# Side-chain swaps in a minibinder against the copper chaperone PCu(A)C

The site on the copper chaperone PCu(A)C from Hypericibacter poses a mixed chemical problem. A binder has to pair with the backbone of an exposed strand, cover a methionine-rich surface with polar and charged neighbours, and fit against loops whose small side chains offer little to grip.

Target sequence: MIVRDMLGGFLALFIAVASAGQAHHYKQGPIEIDNPWARATVTAAPNGVAFVSLTNTGSEPDQLTDVASPAADMAQVHDMKVENDVMQMWLVGHVDLPAGGTVALAPNGLHIMLLGLKKPLAVGETFPLTLTFKKAGSITVDVTVEPMGATEPSQGG

Starting minibinder, 88 residues: QSASEKDIEKFNKELEKLLEKKKKGESIFISKEFIQLFIKVMQRGNPPSIDPEELRFEVLSLIGEFFSDSKVKIKTIRFDKDGFLRLV

In silico complex, binder last:
């Protein structure tokens, strides 16, 4: 009975690790990284965009300070807003991650701009994205490419 | 309602023209015809049940994505009084 309970718990851990090793969930220290995704692009598109949910489960604040991907010449975090039919978009130097808080990089807000795509992003492909946190350090995640008009990731919710 | 391969090819060609104008430092105006083609292309891989206001935000966001560069601190896009989008 005791050995079987240990095996059952160990099996659940392996299942959880396998799920975390897919394109949906990653962890870097206390930072949980959920559902990194990007929109597919047309051939002529010079840029792409990626999104991700970041949860700081730790007791201290952290910051997302850099993003990079070999899929593009450069990656930056941008923010945007639309008010009275005026859209503004600007470069963000860092993203604050409050202790216990979740920050969504999602359409119509904070997002990861992929400047100078090396090739079009095609539905069903993945590409690597490196996230650098001031305290937690760096992790490379696989970004899932969703259809061009997508407003959310397909699964992983 | 869905974009054809010809629609996607036309969209790519028009986008290339606009990007060349931007590269040359010329003024960029986004026509209603381009926006309609863009919506059609965007909807090819997405369900059509999106709230029209959200669809407008998505178009503005995607236009911002296409015309952003590393030097932009603030990029403003607005509808002109005649209903055209202006990149500033």
């Amino acid at each position: 009975m005791i050995v079987r309970d240990m095996l059952g718990g160990f099996l659940a851990l392996f299942i959880a690790v396998a799920s975390a090793g897919q394109a949906h969930h990653y962890k870097q220290g206390p930072i949980e990284i959920d559902n990194p995704w990007a929109r597919a692009t047309v051939t002529a598109a010079p840029n792409g965009v990626a999104f991700v949910s970041l949860t700081n489960t730790g007791s201290e604040p952290d910051q997302l300070t850099d993003v990079a991907s070999p899929a593009a010449d450069m990656a930056q975090v941008h923010d945007m807003k639309v008010e009275n039919d005026v859209m503004q978009m600007w470069l963000v130097g860092h993203v604050d991650l409050p202790a216990g808080g979740t920050v969504a990089l999602a359409p119509n807000g904070l997002h990861i701009m992929l400047l100078g795509l090396k090739k079009p992003l095609a539905v069903g492909e993945t590409f690597p994205l490196t996230l650098t946190f001031k305290k937690a350090g760096s992790i490379t995640v696989d970004v899932t490419v969703e259809p061009m008009g997508a407003t959310e990731p397909s699964q992983g919710g | 309602q869905s974009a054809s391969e010809k629609d996607i090819e036309k969209f790519n060609k028009e986008l290339e023209k606009l990007l060349e104008k931007k590269k040359k430092g010329e003024s960029i105006f986004i026509s209603k015809e381009f926006i309609q083609l863009f919506i059609k292309v965007m909807q090819r891989g997405n369900p059509p049940s999106i709230d029209p206001e959200e669809l407008r935000f998505e178009v503005l966001s995607l236009i911002g994505e296409f015309f952003s560069d590393s030097k932009v601190k603030i990029k403003t896009i607005r509808f002109d009084k005649d209903g055209f989008l202006r990149l500033v």

Binder helix 1 lies along the target loop from V42 to P46, and helix 2 reaches target M148. Helix 3 crosses target M80, M87 and M113, while strand 2 and the residue before it pair with the target backbone from D85 to L91. All structures and binding effects described here are computed, not measured.

## F66Y

For F66Y, predicted binding to the target is higher than for the starting design. In helix 3, the binder's F66 rests on target A45. Tyrosine keeps that contact and also reaches target P46 and M148, while binder F38 comes to lie against M148. No new hydrogen bond appears, so the gain probably reflects fuller packing between the target loops. F66Y is carried forward.

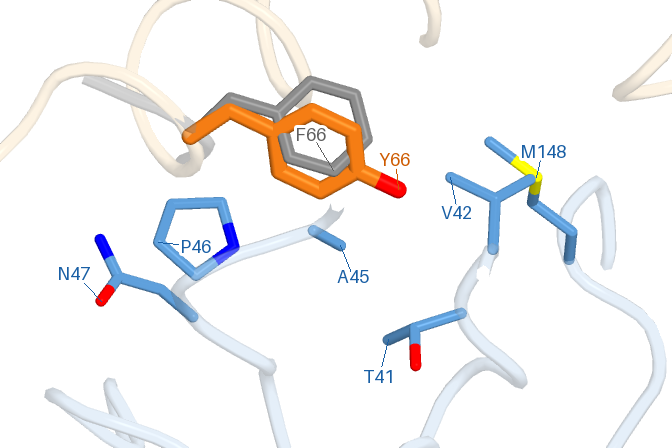
F66Y near target A45, P46 and M148, with the old side chain in gray, the new one in orange and target residues in blue. Each close-up shows one of several predicted models, with close polar atoms joined by dashes; the text goes by what most predictions agree on, which may be fewer bonds.

## S68N

No effect on affinity is expected from S68N. In the loop after helix 3, binder S68 hydrogen-bonds through its backbone to target N47. Asparagine only grazes target N47, H78, M89, M113 and L115, and hydrogen bonds from binder N46 to target G149 and from binder K75 to target M89 drop out. The contacts do not explain why these losses cost so little. Serine stays.

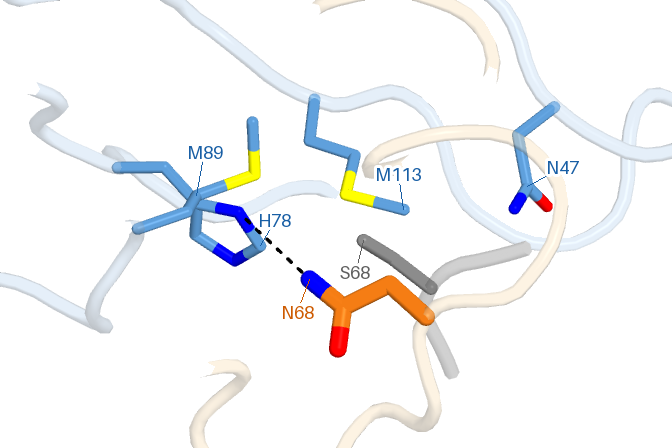
S68N near target N47, H78, M89 and M113.

## I8E/K75I/F79Q

With I8E/K75I/F79Q, the binder's modelled hold on the target is tighter. In helix 1, E8 lies against target V42, where isoleucine has no steady contact. In strand 2, I75 keeps the backbone hydrogen bond to target M89 and adds packing on that residue. Q79 keeps the backbone bond to target D85 but gives up the phenylalanine's packing.

Elsewhere, binder T76 gains a hydrogen bond and packing with target Q88, Y66 shifts from target P46 to V42, and binder N46 leaves target G149. A β-branched, nonpolar isoleucine plausibly suits a strand beside methionine, but no swap can be credited alone. All three are kept.

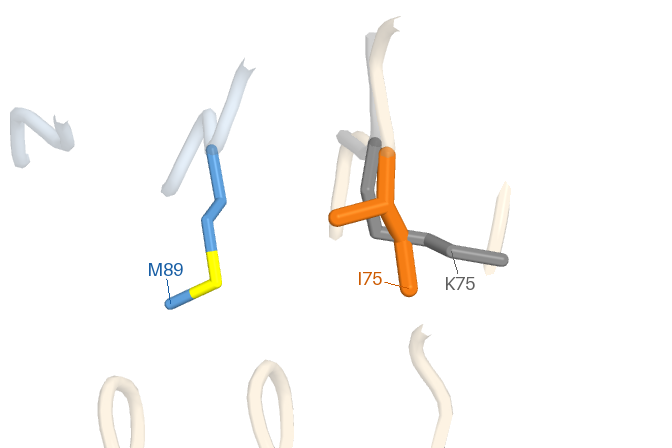
K75I beside target M89.

## L15F

The model estimates that L15F diminishes binding. Binder L15, in helix 1, sits on target A44. Phenylalanine spreads onto target A45 and P46 as well, but binder N12 loses its packing on target V42. The larger ring may disturb how the helix seats against this loop, so broader contact need not mean a better fit. Leucine stays.

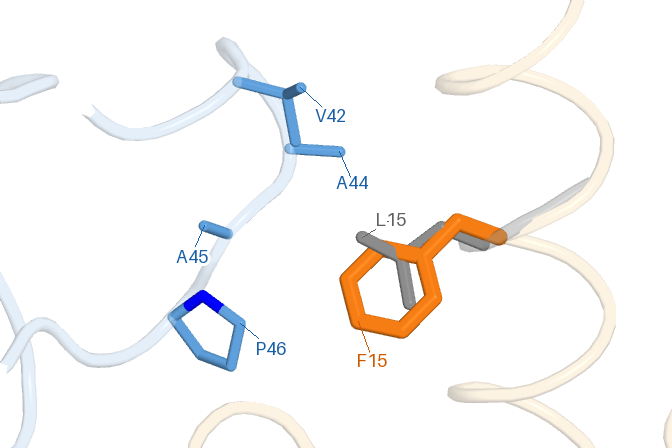
L15F near target V42, A44, A45 and P46.

## G64D

The predicted affinity of the G64D variant comes out far behind that of the best design so far. Binder G64, in helix 3, just brushes target M87 and M89. With aspartate, no reliable bound arrangement emerges, so its contacts cannot be described. Glycine probably lets the helix approach the methionines closely, whereas aspartate would force both bulk and charge into a nonpolar space. Glycine stays.

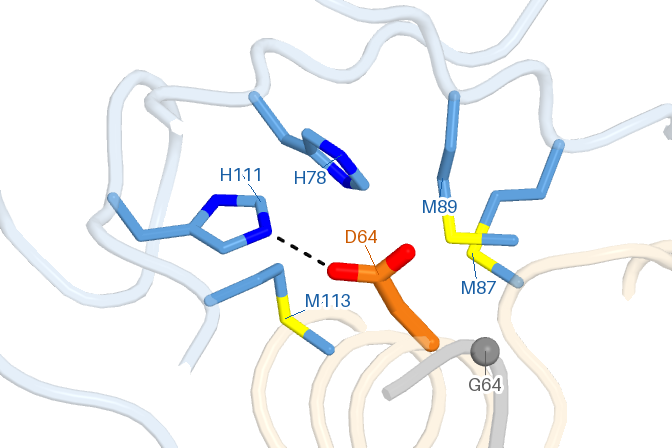
G64D near target H78, M87, M89, H111 and M113.

## R56T

When introduced into this binder, R56T has no appreciable effect on predicted binding. Binder R56, in helix 3, forms a salt bridge with target D85 and a hydrogen bond to the backbone of target N84. Threonine makes no lasting contact, and binder F38 also leaves target M148. The arginine's bonds may be worth little because water competes for the same groups. The swap is not kept.

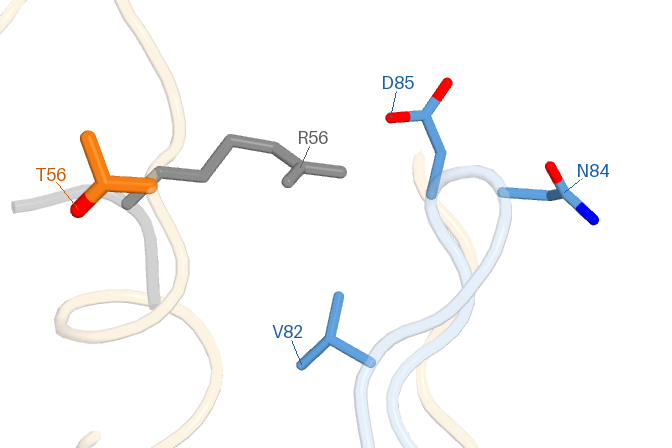
R56T near target V82, N84 and D85.

## K73G

For K73G, computed binding is steady. Binder K73, just before strand 2, forms a backbone-to-backbone hydrogen bond with target L91, and glycine does the same, which suggests that the side chain matters little. Binder F38 and M42 lose packing on target M148 and G149, respectively, and T76 loses its hydrogen bond to target Q88, all without evident cost. Lysine stays.

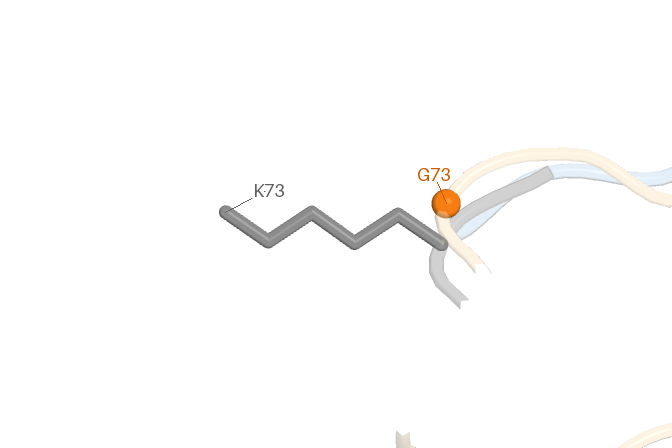
K73G, with no target residue close enough to be drawn.

## E65T

The expected effect of E65T on affinity is beneficial. Binder E65, in helix 3, forms a salt bridge with target R39 and lies against target V49 and M113. Threonine gives up the salt bridge and V49, keeps M113 and the backbone hydrogen bond to target N47, and adds packing on N47 and G48. Binder F38 loses contact with target M148.

A short, uncharged side chain seems to suit this partly nonpolar spot, perhaps because the salt bridge does not repay the cost of stripping water from a carboxylate. E65T is carried forward.

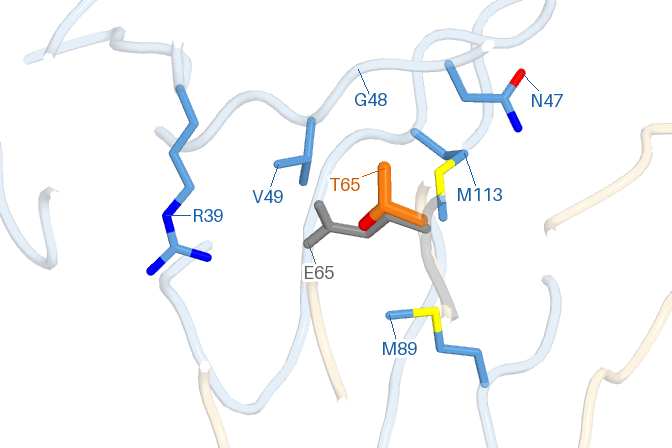
E65T near target R39, N47, G48, V49 and M113.

## F57M/S68Y

F57M/S68Y is predicted to tighten the binder's hold on the target. In helix 3, M57 keeps the phenylalanine's contacts with target V82 and N108 but loses target M80. Binder S68 at this stage touches target M113 and bonds through its backbone to target N47. Y68 preserves both interactions and extends onto target H78 and L115. Binder I74 also gains target Q88, while S70 leaves target M74.

An aromatic ring could cover this patch in a way that serine and asparagine cannot, although its contribution is not separated from that of M57. Both swaps are kept.

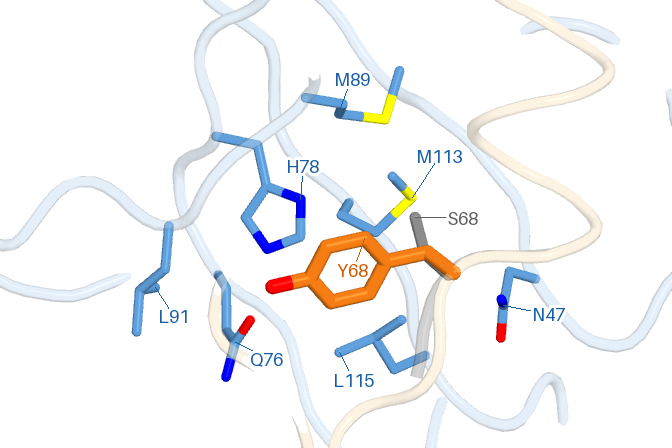
S68Y near target N47, H78, M113 and L115.

## E58Q

The model estimates that E58Q leaves binding essentially unchanged. Binder E58, in helix 3, pairs with target R39 in the starting design, but in the best design so far it only rests on target T151. Glutamine trades that contact for a hydrogen bond to the backbone of target G149. The negative charge appears dispensable, yet removing it gains nothing, and glutamate stays.

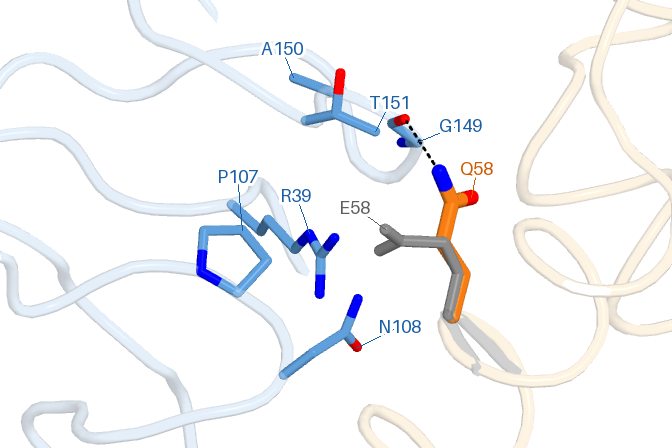
E58Q near target R39, N108, G149 and T151.

## E58Q/S70P/I74K

The E58Q/S70P/I74K variant comes out even with the best design so far in predicted affinity. Binder Q58 again bonds to the backbone of target G149, this time retaining T151. Loop residue P70 settles on target L115, which serine only skims. In strand 2, K74 keeps the isoleucine's contact with target W90 but loses Q88. Small gains and losses may cancel, or each may be negligible. None of the swaps is kept.

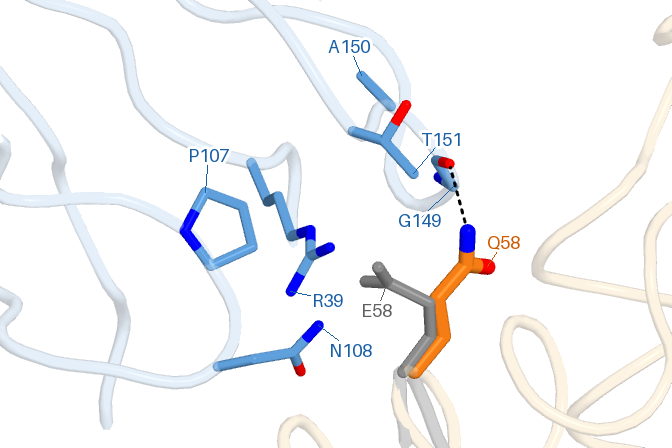
E58Q near target R39, G149 and T151.

## I77V

Introducing I77V has no clear effect on modelled binding. At this strand 2 position, both residues pair with the backbone of target M87 and pack against it. Binder E58 also picks up a hydrogen bond to target N108. Valine remains β-branched and nonpolar, which is apparently enough. Isoleucine stays.

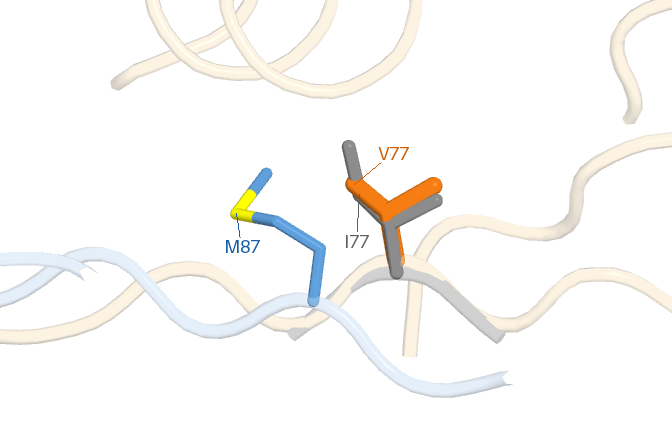
I77V beside target M87.

## N12S/E58Q/T65V

For N12S/E58Q/T65V, predicted binding holds steady. Binder N12, in helix 1, packs along target V42 to A44 and hydrogen-bonds to the backbone of T43 and A44. Serine keeps only the V42 packing and the A44 bond. Q58 lets go of target T151 and makes only glancing contacts, while V65 retains the threonine's interactions and adds target V49 and M89.

Binder L15 gains target A45, E16 loses A44, and Y66 loses V42. The threonine hydroxyl seems unnecessary, though better packing by valine could be masking losses elsewhere. The set is not kept.

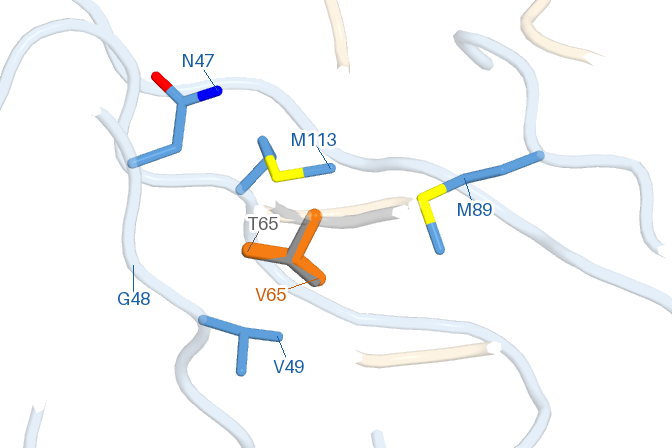
T65V near target N47, G48, V49, M89 and M113.

## S70P

S70P alone is expected to have no effect on affinity. Like serine, proline at this binder loop position only brushes target L115, and binder E58 gains a hydrogen bond to target N108. The loop appears to tolerate a more rigid residue without profiting from it. Serine stays.

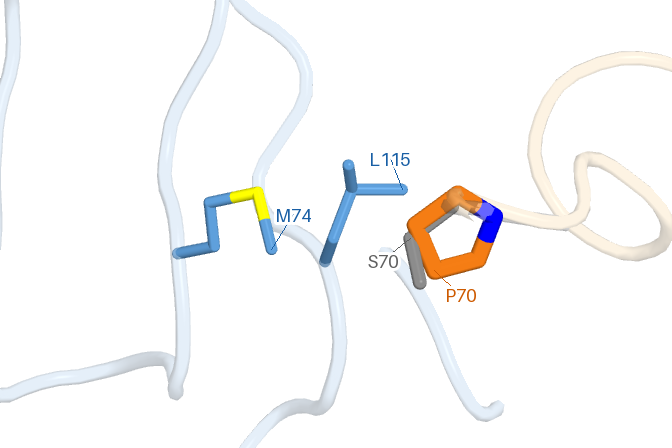
S70P near target M74 and L115.

## S61A

With S61A, the computed hold on the target is neither tighter nor looser. Binder S61, in helix 3, lies against target M80, and so does alanine. This suggests that the contact does not depend on the hydroxyl. Serine stays.

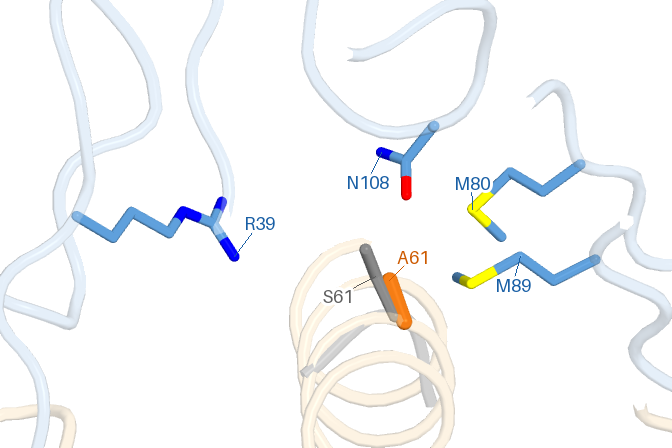
S61A near target R39, M80, M89 and N108.

## E16D/T65A/R78I

The model estimates that E16D/T65A/R78I makes little difference to binding. In helix 1, the shorter D16 nearly loses the glutamate's contact with target A44. Binder A65 keeps target M113 and the backbone bond to N47 but no longer packs on N47 or G48. In strand 2, I78 only skims target D85 and V86, whereas arginine rests on V86.

The thinner contacts do not explain the even result. Tolerance of alanine does fit the idea that position 65 mainly needs to be short and uncharged. The set is not kept.

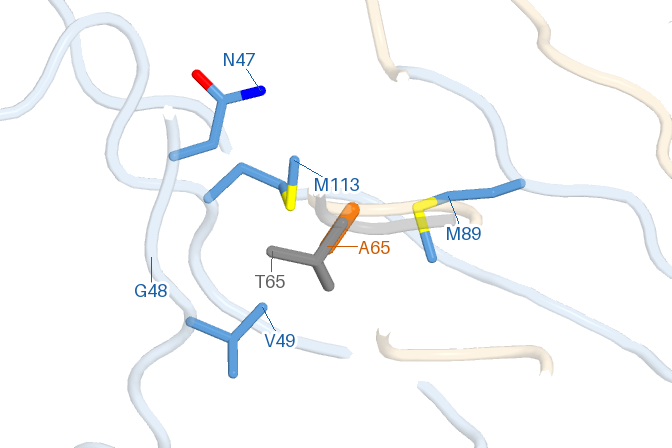
T65A near target N47, G48 and M113.

## N46V/I77V

In predicted affinity, N46V/I77V comes out level with the best design so far. Binder N46, in a loop, is only marginally in touch with target P147, whereas valine packs on target G149. V77 again preserves the pairing and packing with target M87. The added loop contact seems to count for little, and neither swap is kept.

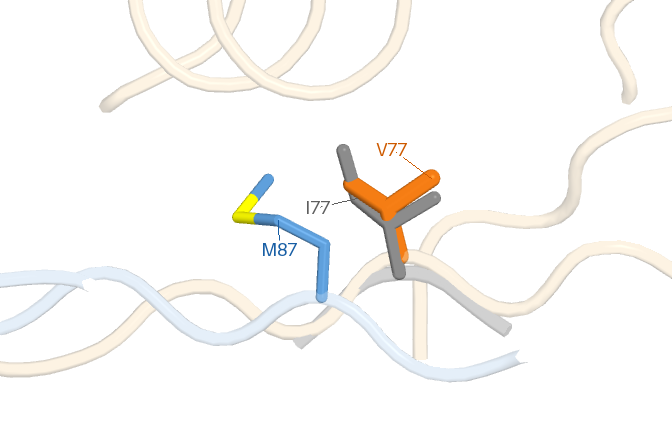
I77V next to target M87.

## The resulting design

The best design overall is the F57M/S68Y variant, which carries I8E/F57M/E65T/F66Y/S68Y/K75I/F79Q relative to the start. It is predicted to bind far better than the starting design, with a confidently modelled interface.

Final sequence: QSASEKDEEKFNKELEKLLEKKKKGESIFISKEFIQLFIKVMQRGNPPSIDPEELRMEVLSLIGTYFYDSKVKIITIRQDKDGFLRLV

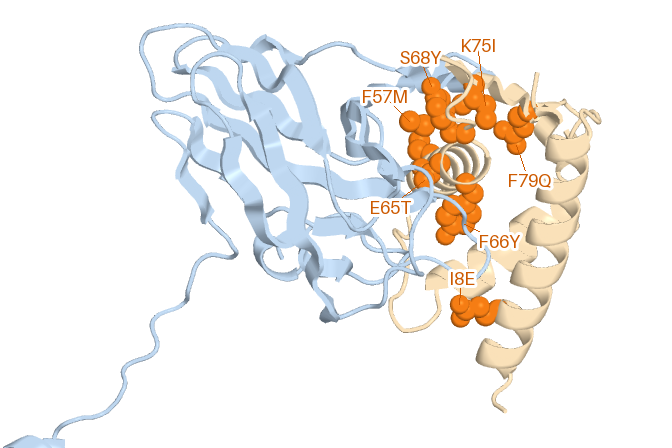
The final complex, with the target in pale blue, the binder in pale orange and side chains that differ from the start as orange spheres.

## What this target wants from a binder

The predictions favor backbone pairing from binder positions 73, 75, 77 and 79 to target L91, M89, M87 and D85. Nonpolar, β-branched side chains suit positions 75 and 77, although I75 is tested only alongside other swaps.

On helix 3, they favor glycine at 64, a short uncharged residue at 65 against target N47 and M113, and tyrosine at 66 by target V42 and A45. Serine or alanine serves at 61 against target M80. Tyrosine at 68, covering target H78, M113 and L115, is favored together with methionine at 57. On helix 1, N12 bonds to the target loop's backbone, and leucine fits at 15.

Charge at binder positions 56, 58 and 73 appears optional. The predictions argue against phenylalanine at 15, against keeping glutamate at 65 for its salt bridge, and most strongly against aspartate at 64, next to the target's methionines.